# Designing a minibinder against a copper-binding protein

The target was a copper-binding protein from Alphaproteobacteria.

Target sequence: MIPQEETFKKKEENKMTNFFRFFSITLFISSLVLAKGDLAIRAKKLELKLGSETSDYDMSQKVFEMETGKAYRLEISSMGFKEYEIEAEDFFRNIWVRSIEIKGIELDVPVINEIELEREGEVEIKFVPIRPGDYKFEIEGLQSKGMVGKFIVK

Starting minibinder: MDDDDDEDDQIVRLRINPKDGRGRPAFRELKRLARRLARQARRNRNITVRVFERPGGQLVIEIRIRRRQ

In silico complex, binder last:
């Protein structure tokens, strides 16, 4: 009796695939080094304030314009009148997060999809957009109150 | 001895969704992220970092910052 798994051979593509990934990363890094004489990327400041003394549903700005490849720091702050959860899945998939700063403390969190501010406070996201597009963002559960906006990346 | 007023703590949650139809992030990458964040938290006693998974596979990184007022 011959098992059918004897004819089943797994293709050993893992080594080739990993090698190709390393090549791609190396080439990209080399390209970056060649193009840049800049020592530190100066980040433009963007501000989003959630809630105000006049309304829990206020947003200080609803449209943010930015350019692919440029550095930004987005400060999101809350007055603490509600729990605010920023949902911007498509936008966050198309940026490089350099760091997240909370109360002057920098955290190396390279991947995010949503940010929640449970209380009064602030968070700053330092990032670089990597793909042009119009990206919606919204505050979870408060969209019907008008808490929606967009990031326009050129 | 003296208690922290946890009502003054700042709480920020960073959420990482599972990829559409592709399942959750690889276990190895989650372990690397958790180790990195734990290392950063050890540098500052006022920071507590929790990493947990919600139903549906969403990863949550909760950062609590204790401040004396």
């Amino acid at each position: 009796m011959i098992p059918q798994e004897e004819t089943f051979k797994k293709k050993e593509e893992n080594k080739m695939t990993n090698f190709f990934r390393f090549f791609s990363i190396t080439l990209f890094i080399s390209s970056l080094v060649l193009a840049k004489g800049d020592l530190a990327i100066r980040a433009k400041k963007l501000e989003l304030k959630l809630g105000s003394e006049t309304s829990d549903y206020d947003m200080s700005q609803k449209v943010f314009e930015m350019e692919t490849g440029k550095a930004y720091r987005l400060e999101i702050s809350s007055m603490g009148f509600k729990e605010y959860e920023i949902e911007a899945e498509d936008f966050f998939r198309n940026i490089w997060v350099r760091s997240i700063e909370i109360k002057g403390i920098e955290l190396d969190v390279p991947v995010i999809n949503e940010i929640e501010l449970e209380r009064e406070g602030e968070v700053e996201i330092k990032f670089v957009p990597i793909r042009p597009g119009d990206y919606k963002f919204e505050i979870e559960g408060l969209q019907s109150k008008g808490m929606v906006g967009k990031f326009i990346v050129k | 001895m003296d208690d922290d007023d946890d009502e003054d703590d700042q709480i920020v949650r960073l959420r990482i969704n599972p990829k559409d139809g592709r399942g959750r992030p690889a276990f190895r990458e989650l372990k690397r992220l958790a180790r990195r964040l734990a290392r950063q938290a050890r540098r500052n006693r006022n920071i507590t970092v929790r990493v947990f998974e919600r139903p549906g596979g969403q990863l949550v990184i909760e950062i609590r910052i204790r401040r004396r007022q």

All structures and changes in binding described here were computed, not measured.

## The first strand and the N-terminal helix

The first mutant changed L to E at position 14, N to K at 17 and L to I at 33. Binder L14 had rested on target I100, V109, I112 and I115, N17 had hydrogen-bonded to target N113, and L33 had touched target P110. With these mutations, predicted affinity was far lower. No reliable bound structure emerged. Burying a charge at 14 was a likely cause, though it was not tested alone.

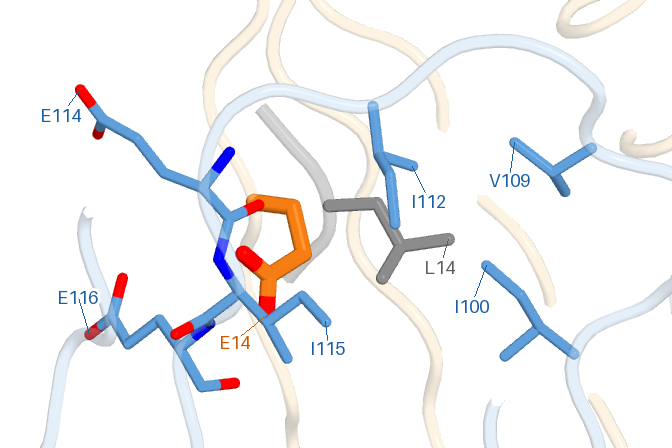
L to E at position 14, overlaid on the parent's pose near target I100, V109, I112 and I115, with the old side chain gray, the new one orange and the target blue. These views use one predicted model apiece and draw its polar contacts as dashes; the text follows the consensus of the predictions, so the two can differ.

Next came E to P at position 7, in the N-terminal helix, where the backbone had hydrogen-bonded to target R119. This rendered the binder neither more nor less potent in the prediction. P7 only grazed R119, but binder D5 gained a salt bridge to it, perhaps compensating. The parent sequence stayed.

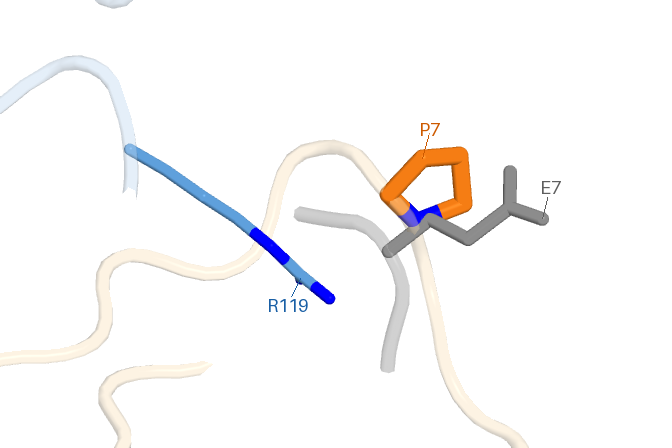
E to P at position 7, beside target R119.

Another mutant combined D to E at position 9, L to E at 14 and L to A at 33. The D9 backbone had bonded to target R119, while both leucines had met nonpolar target residues. The mutant was a far weaker predicted hit than the parent sequence. Its placement was again uncertain, and the shared E14 suggested that this patch tolerates charge poorly.

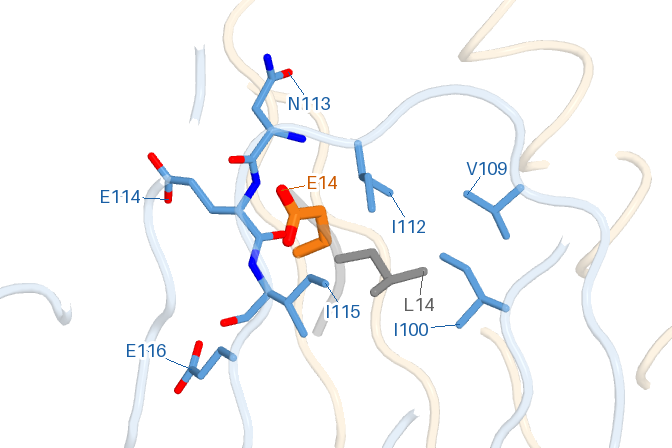
L to E at position 14, overlaid on the parent's pose near target I100, I112 and I115.

D to N at position 8 altered a residue that had only brushed target R119. Computed affinity was essentially unchanged, and the parent stayed. N8 made equally little contact, so the charge here probably mattered little.

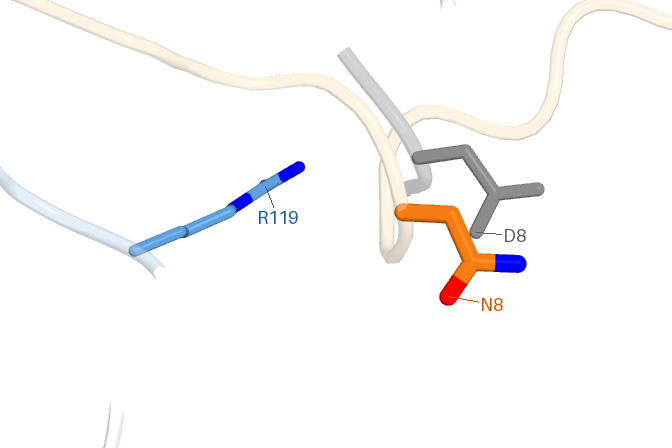
D to N at position 8, beside target R119.

D to W at position 8 put a large ring in the same spot. It left the modelled binder about as potent as before and was not kept. Backbone bonds to target R119 moved from binder positions 6, 7 and 9 to 5 and 8, suggesting an adaptable segment.

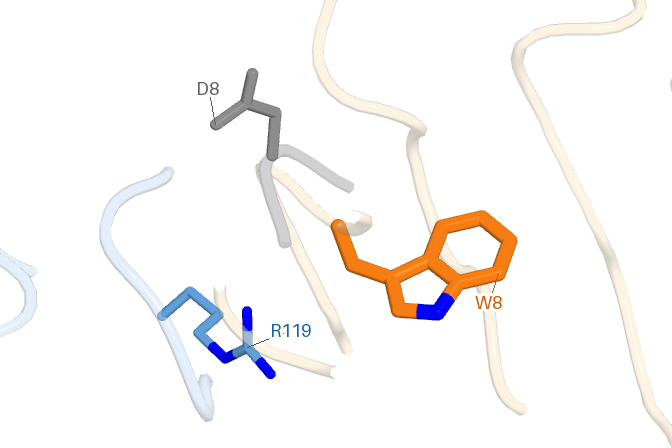
D to W at position 8, beside target R119.

## The strand's ends and the adjoining loop

Q to S at position 10 came with G to V at 23 and Q to R at 40. Q10 had touched target K103, G121 and E122, G23 had lacked a steady partner, and Q40 had bonded to the backbone of target E106. This was a stronger predicted hit and became the parent sequence. S10 and R40 made little contact, but V23 and binder R22 now lay against target V111, and R22 bonded to the backbone of target F92. The loop's added contact may have supplied the gain, though no mutation was isolated.

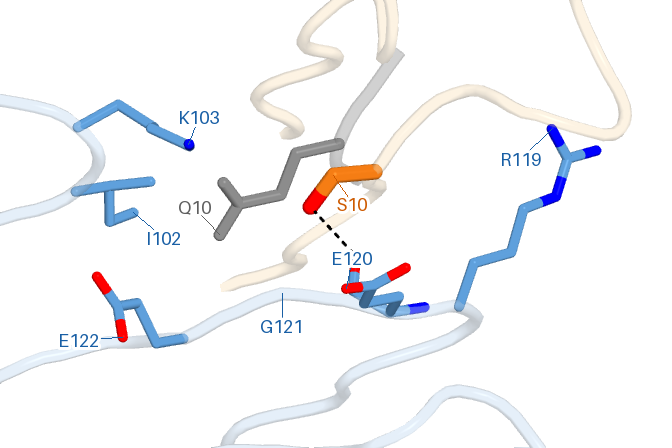
Q to S at position 10, near target K103, G121 and E122.

The next mutations were D to N at position 6, S to P at 10 and R to A at 42. The D6 backbone had bonded to target R119, S10 had skimmed target R119 to G121, and R42 had no regular partner. Predicted affinity fell. Those contacts persisted, but binder L14 lost target I112. Proline may have distorted the strand, although the contacts gave no clear explanation.

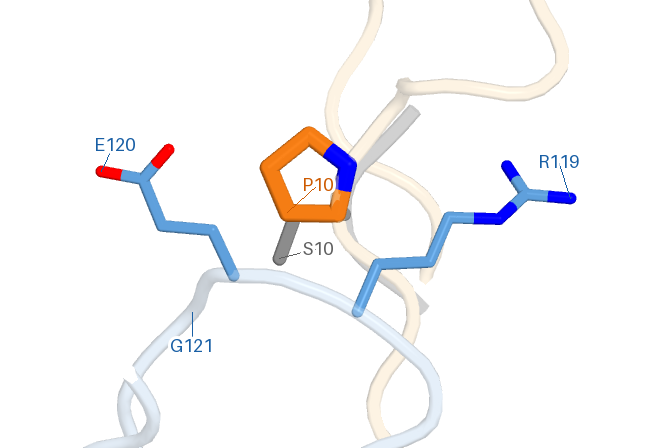
S to P at position 10, near target R119, E120 and G121.

N to Q at position 17 lengthened a loop residue that had nestled against target N113 and bonded to it through the backbone. This alone made the binder far less potent in the prediction. Q17 kept the bond but lost the close fit, while binder L14 lost target I112 and binder L30 lost target P110. The longer side chain probably unsettled the neighboring packing.

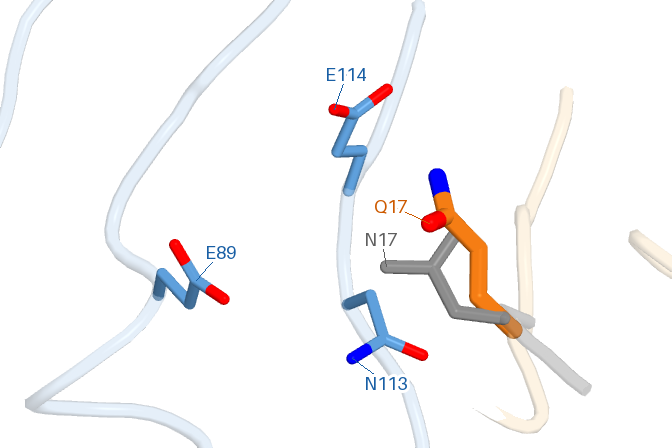
N to Q at position 17, near target E89, N113 and E114.

## The hydrophobic face

One mutant changed I to N at position 11, L to M at 14, I to M at 16 and L to F at 33. I11 had paired with target E118, L14 had sat on target I100, I112 and I115, I16 on target V111, and L33 on target L107 and V109. It was a far weaker predicted hit, with no dependable bound structure. Three replacements were still nonpolar, so shape may have mattered, but N11 could also have weakened the strand.

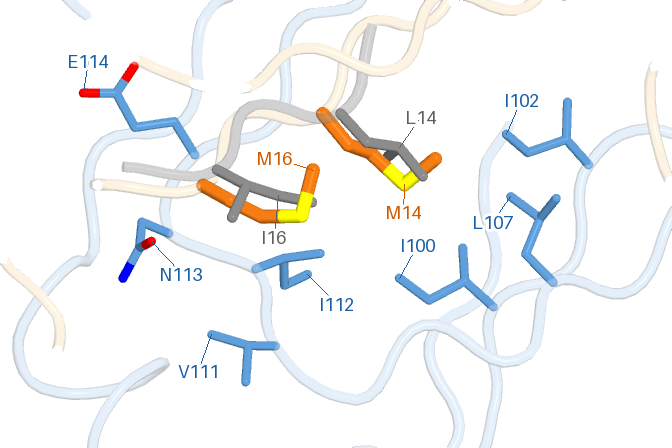
L to M at position 14 and I to M at 16, near target I100, V111 and I112.

Then came V to I at position 12, I to F at 16, L to E at 33 and R to K at 36. V12 had touched target I102, I16 target V111, and L33 target L107 and V109, while R36 had formed a salt bridge with target D108. Predicted affinity rose, and all four entered the parent sequence. I12 now also reached target L117 and E122, and F16 spread across target V109, V111 and I112. This broader packing plausibly outweighed losing the salt bridge and placing E33 near the similarly charged D108.

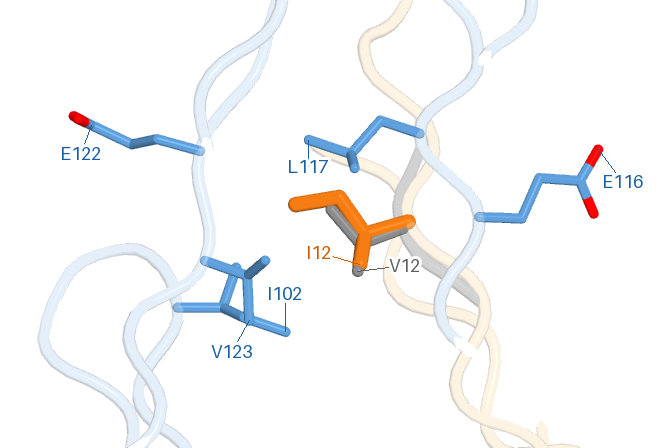
V to I at position 12, near target I102, L117 and E122.

## Polar contacts along the edge

D to E at position 9 was combined with R to K at 13, L to N at 30 and I to M at 65. D9 had grazed target R119, R13 had formed salt bridges with target E116 and E118, L30 had covered target V109, and I65 had met target I102 and K103. These rendered the modelled binder far less potent. E9 gained a salt bridge to R119 and M65 kept the old contacts, but K13 lost the bridge to E116. That loss, or polar N30 against V109, may have been responsible.

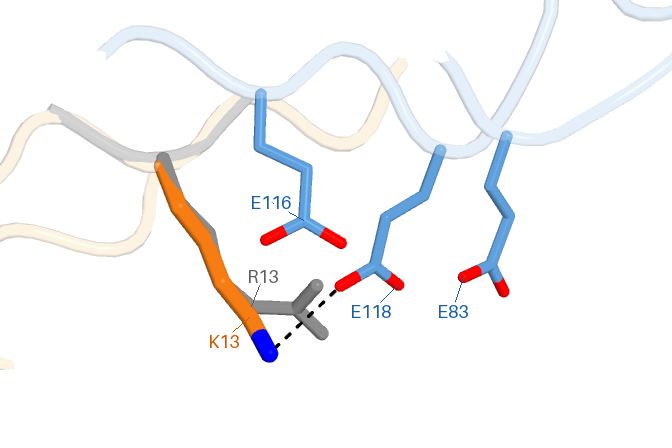
R to K at position 13, near target E83, E116 and E118.

The following mutant carried E to R at position 7, D to N at 20 and R to Q at 67. The E7 backbone had bonded to target R119, D20 had bonded to target N113, and R67 had brushed target E120. It was a weaker predicted hit than the parent. R7 kept its bond and Q67 had no steady partner, while N20 scarcely reached N113 or target R93. Removing the negative charge beside R93 may have loosened the loop.

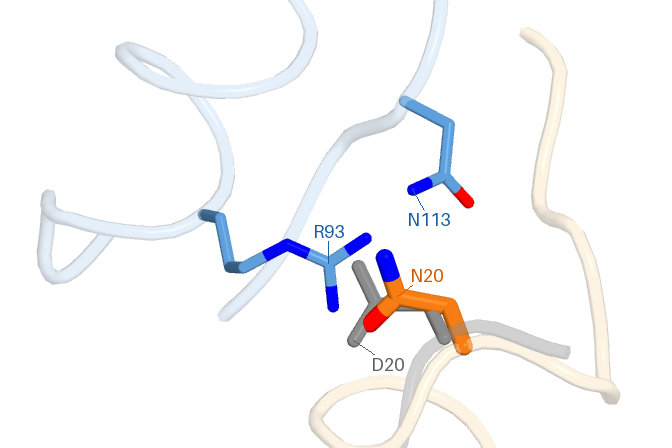
D to N at position 20, near target R93 and N113.

I to T at position 11 came with I to V at 12, R to Q at 22 and R to F at 67. I11 had paired with target E118, I12 had touched target I102, L117 and E122, R22 had met target R93 and V111 and bonded to the backbone of target F92 and I95, and R67 lay near target E120. Computed affinity dropped. T11 kept the pairing and F67 found target K103, but V12 lost E122 and Q22 held only R93. The shorter side chains at 12 and 22 probably covered too little.

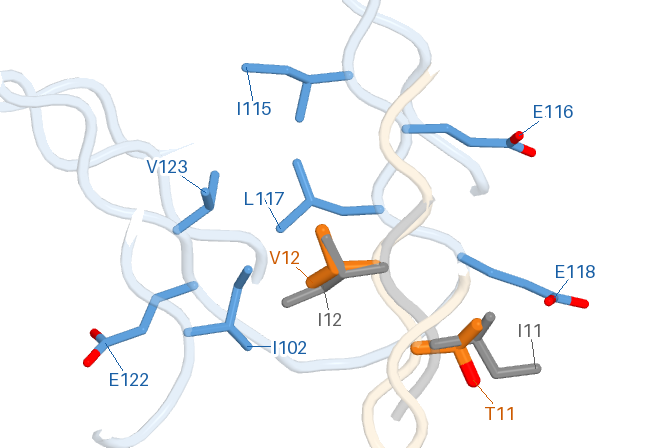
I to V at position 12 and I to T at 11, near target I102, L117, E118 and E122.

## The two helices and their partners

L to I at position 30 changed a second-helix residue lying against target V109. It rendered the binder more potent in the prediction and joined the parent sequence. I30 kept the same partner, while binder E33 settled against target D108 and binder R22 bonded to the backbone of target R93. The different branching may have seated the helix better, though the contacts did not establish this.

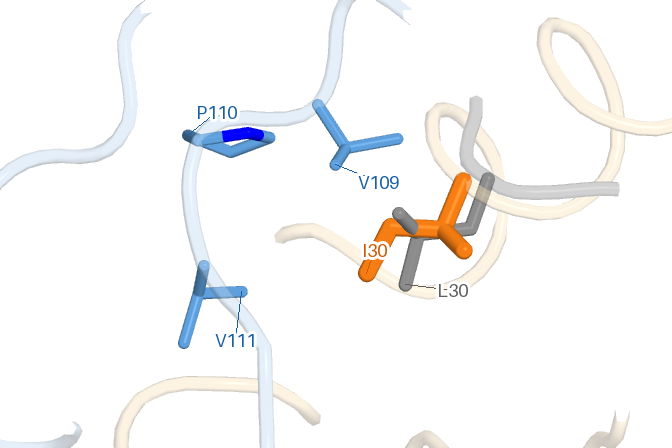
L to I at position 30, near target V109, P110 and V111.

Another mutant changed L to K at position 14, E to R at 33, L to V at 37 and R to E at 67. L14 had rested on target I100, I112 and I115, E33 on target D108, and L37 on target I105 and L107, while R67 now had a salt bridge to target E120. The mutant was a far weaker predicted hit and could not be placed reliably. A positive charge at 14 seemed no more welcome than a negative one, although the other mutations may have contributed.

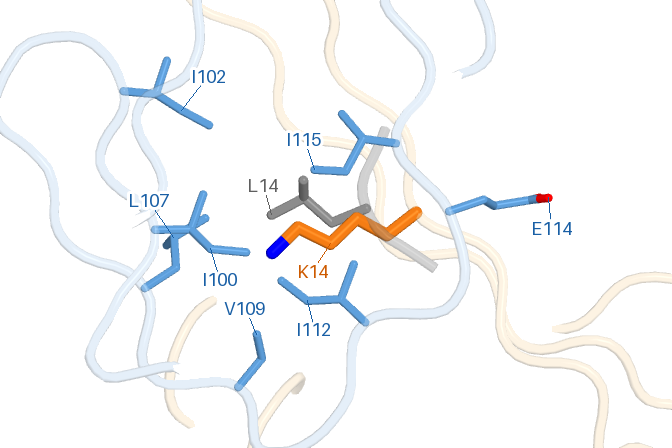
L to K at position 14, overlaid on the parent's pose near target I100, I112 and I115.

E to Y at position 7 revisited the backbone contact with target R119. Predicted affinity was about the same, and the parent stayed. Y7 kept the bond, which presumably needed no particular side chain.

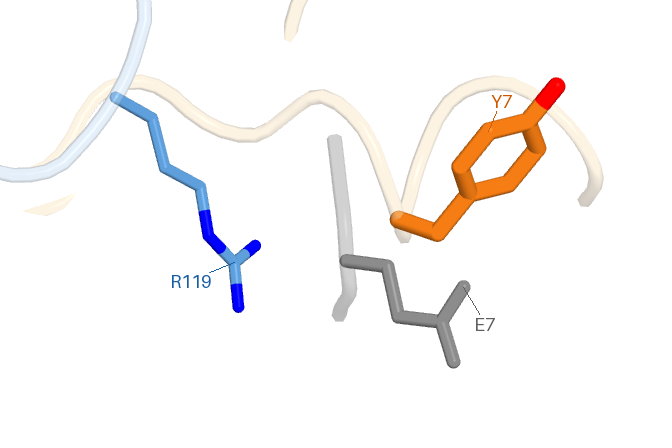
E to Y at position 7, beside target R119.

E to P at position 7 was then tried at that contact in the current parent. It made the modelled binder neither more nor less potent and was not kept. Again P7 barely reached target R119, and a salt bridge from binder D5 may have compensated.

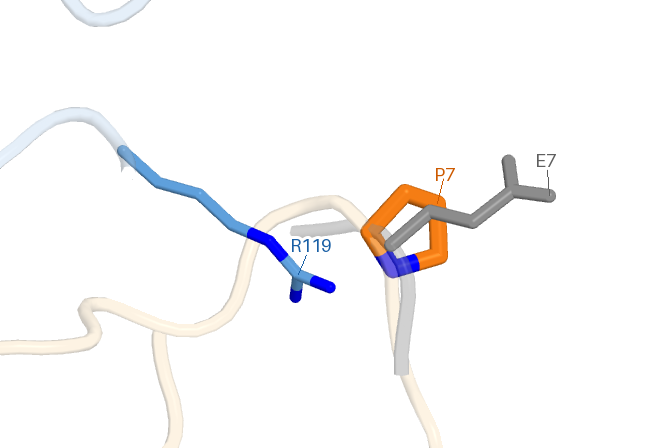
E to P at position 7, beside target R119.

D to A at position 6 was combined with I to Y at 30 and R to E at 67. The D6 backbone had bonded to target R119, I30 had covered target V109, and R67 had paired with target E120. This was a far weaker predicted hit. A6 kept its bond and Y30 added contacts with target P110 and V111, but the E120 salt bridge vanished and binder I12 lost target V123. The ring's bulk, the charge reversal or both probably did the damage.

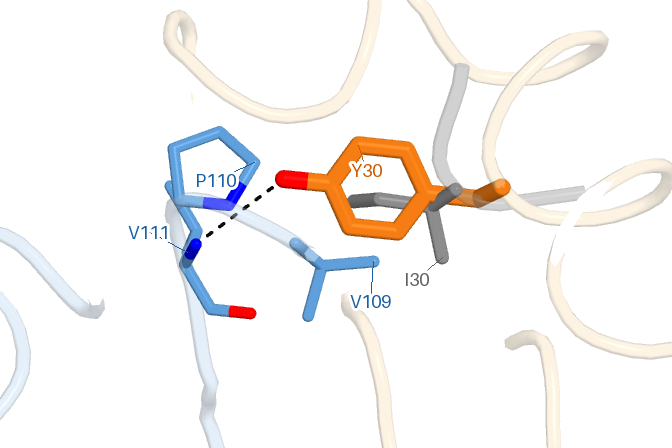
I to Y at position 30, near target V109, P110 and V111.

## What this target wants from a binder

The best design carried S10, I12, F16, V23, I30, E33, K36 and R40. Its interface was modelled with confidence, and it was predicted to bind far better than the start.

Final minibinder: MDDDDDEDDSIIRLRFNPKDGRVRPAFREIKREARKLARRARRNRNITVRVFERPGGQLVIEIRIRRRQ

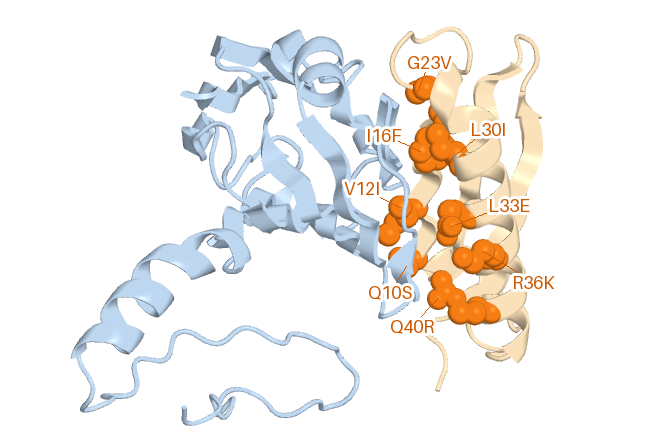
The final complex, with the target pale blue, the binder pale orange and side chains that differ from the start as orange spheres.

The predictions favored a binder strand whose backbone at positions 11, 13 and 15 paired with target N113 to E118. Its nonpolar face carried I12 against target I102 and L117, L14 against I100, I112 and I115, and F16 against V109, V111 and I112. On its polar face, binder R13 and R15 met the target's glutamates.

Around that strand, the favored loop had compact N17 at target N113, acidic D20 and long, basic R22 near target R93, and nonpolar V23 on target V111. The second helix did better with isoleucine than leucine at 30, and binder L37 covered target I105 and L107. Binder positions 7 and 8 tolerated varied side chains.

The predictions argued against glutamine at 17 and, from combined mutations only, against charge at 14, polar or bulky residues at 30, and losing the arginines at 13, 22 and 67. New hydrogen bonds or salt bridges were no guarantee of better predicted binding, and the gains seemed to come mainly from well-fitted nonpolar side chains.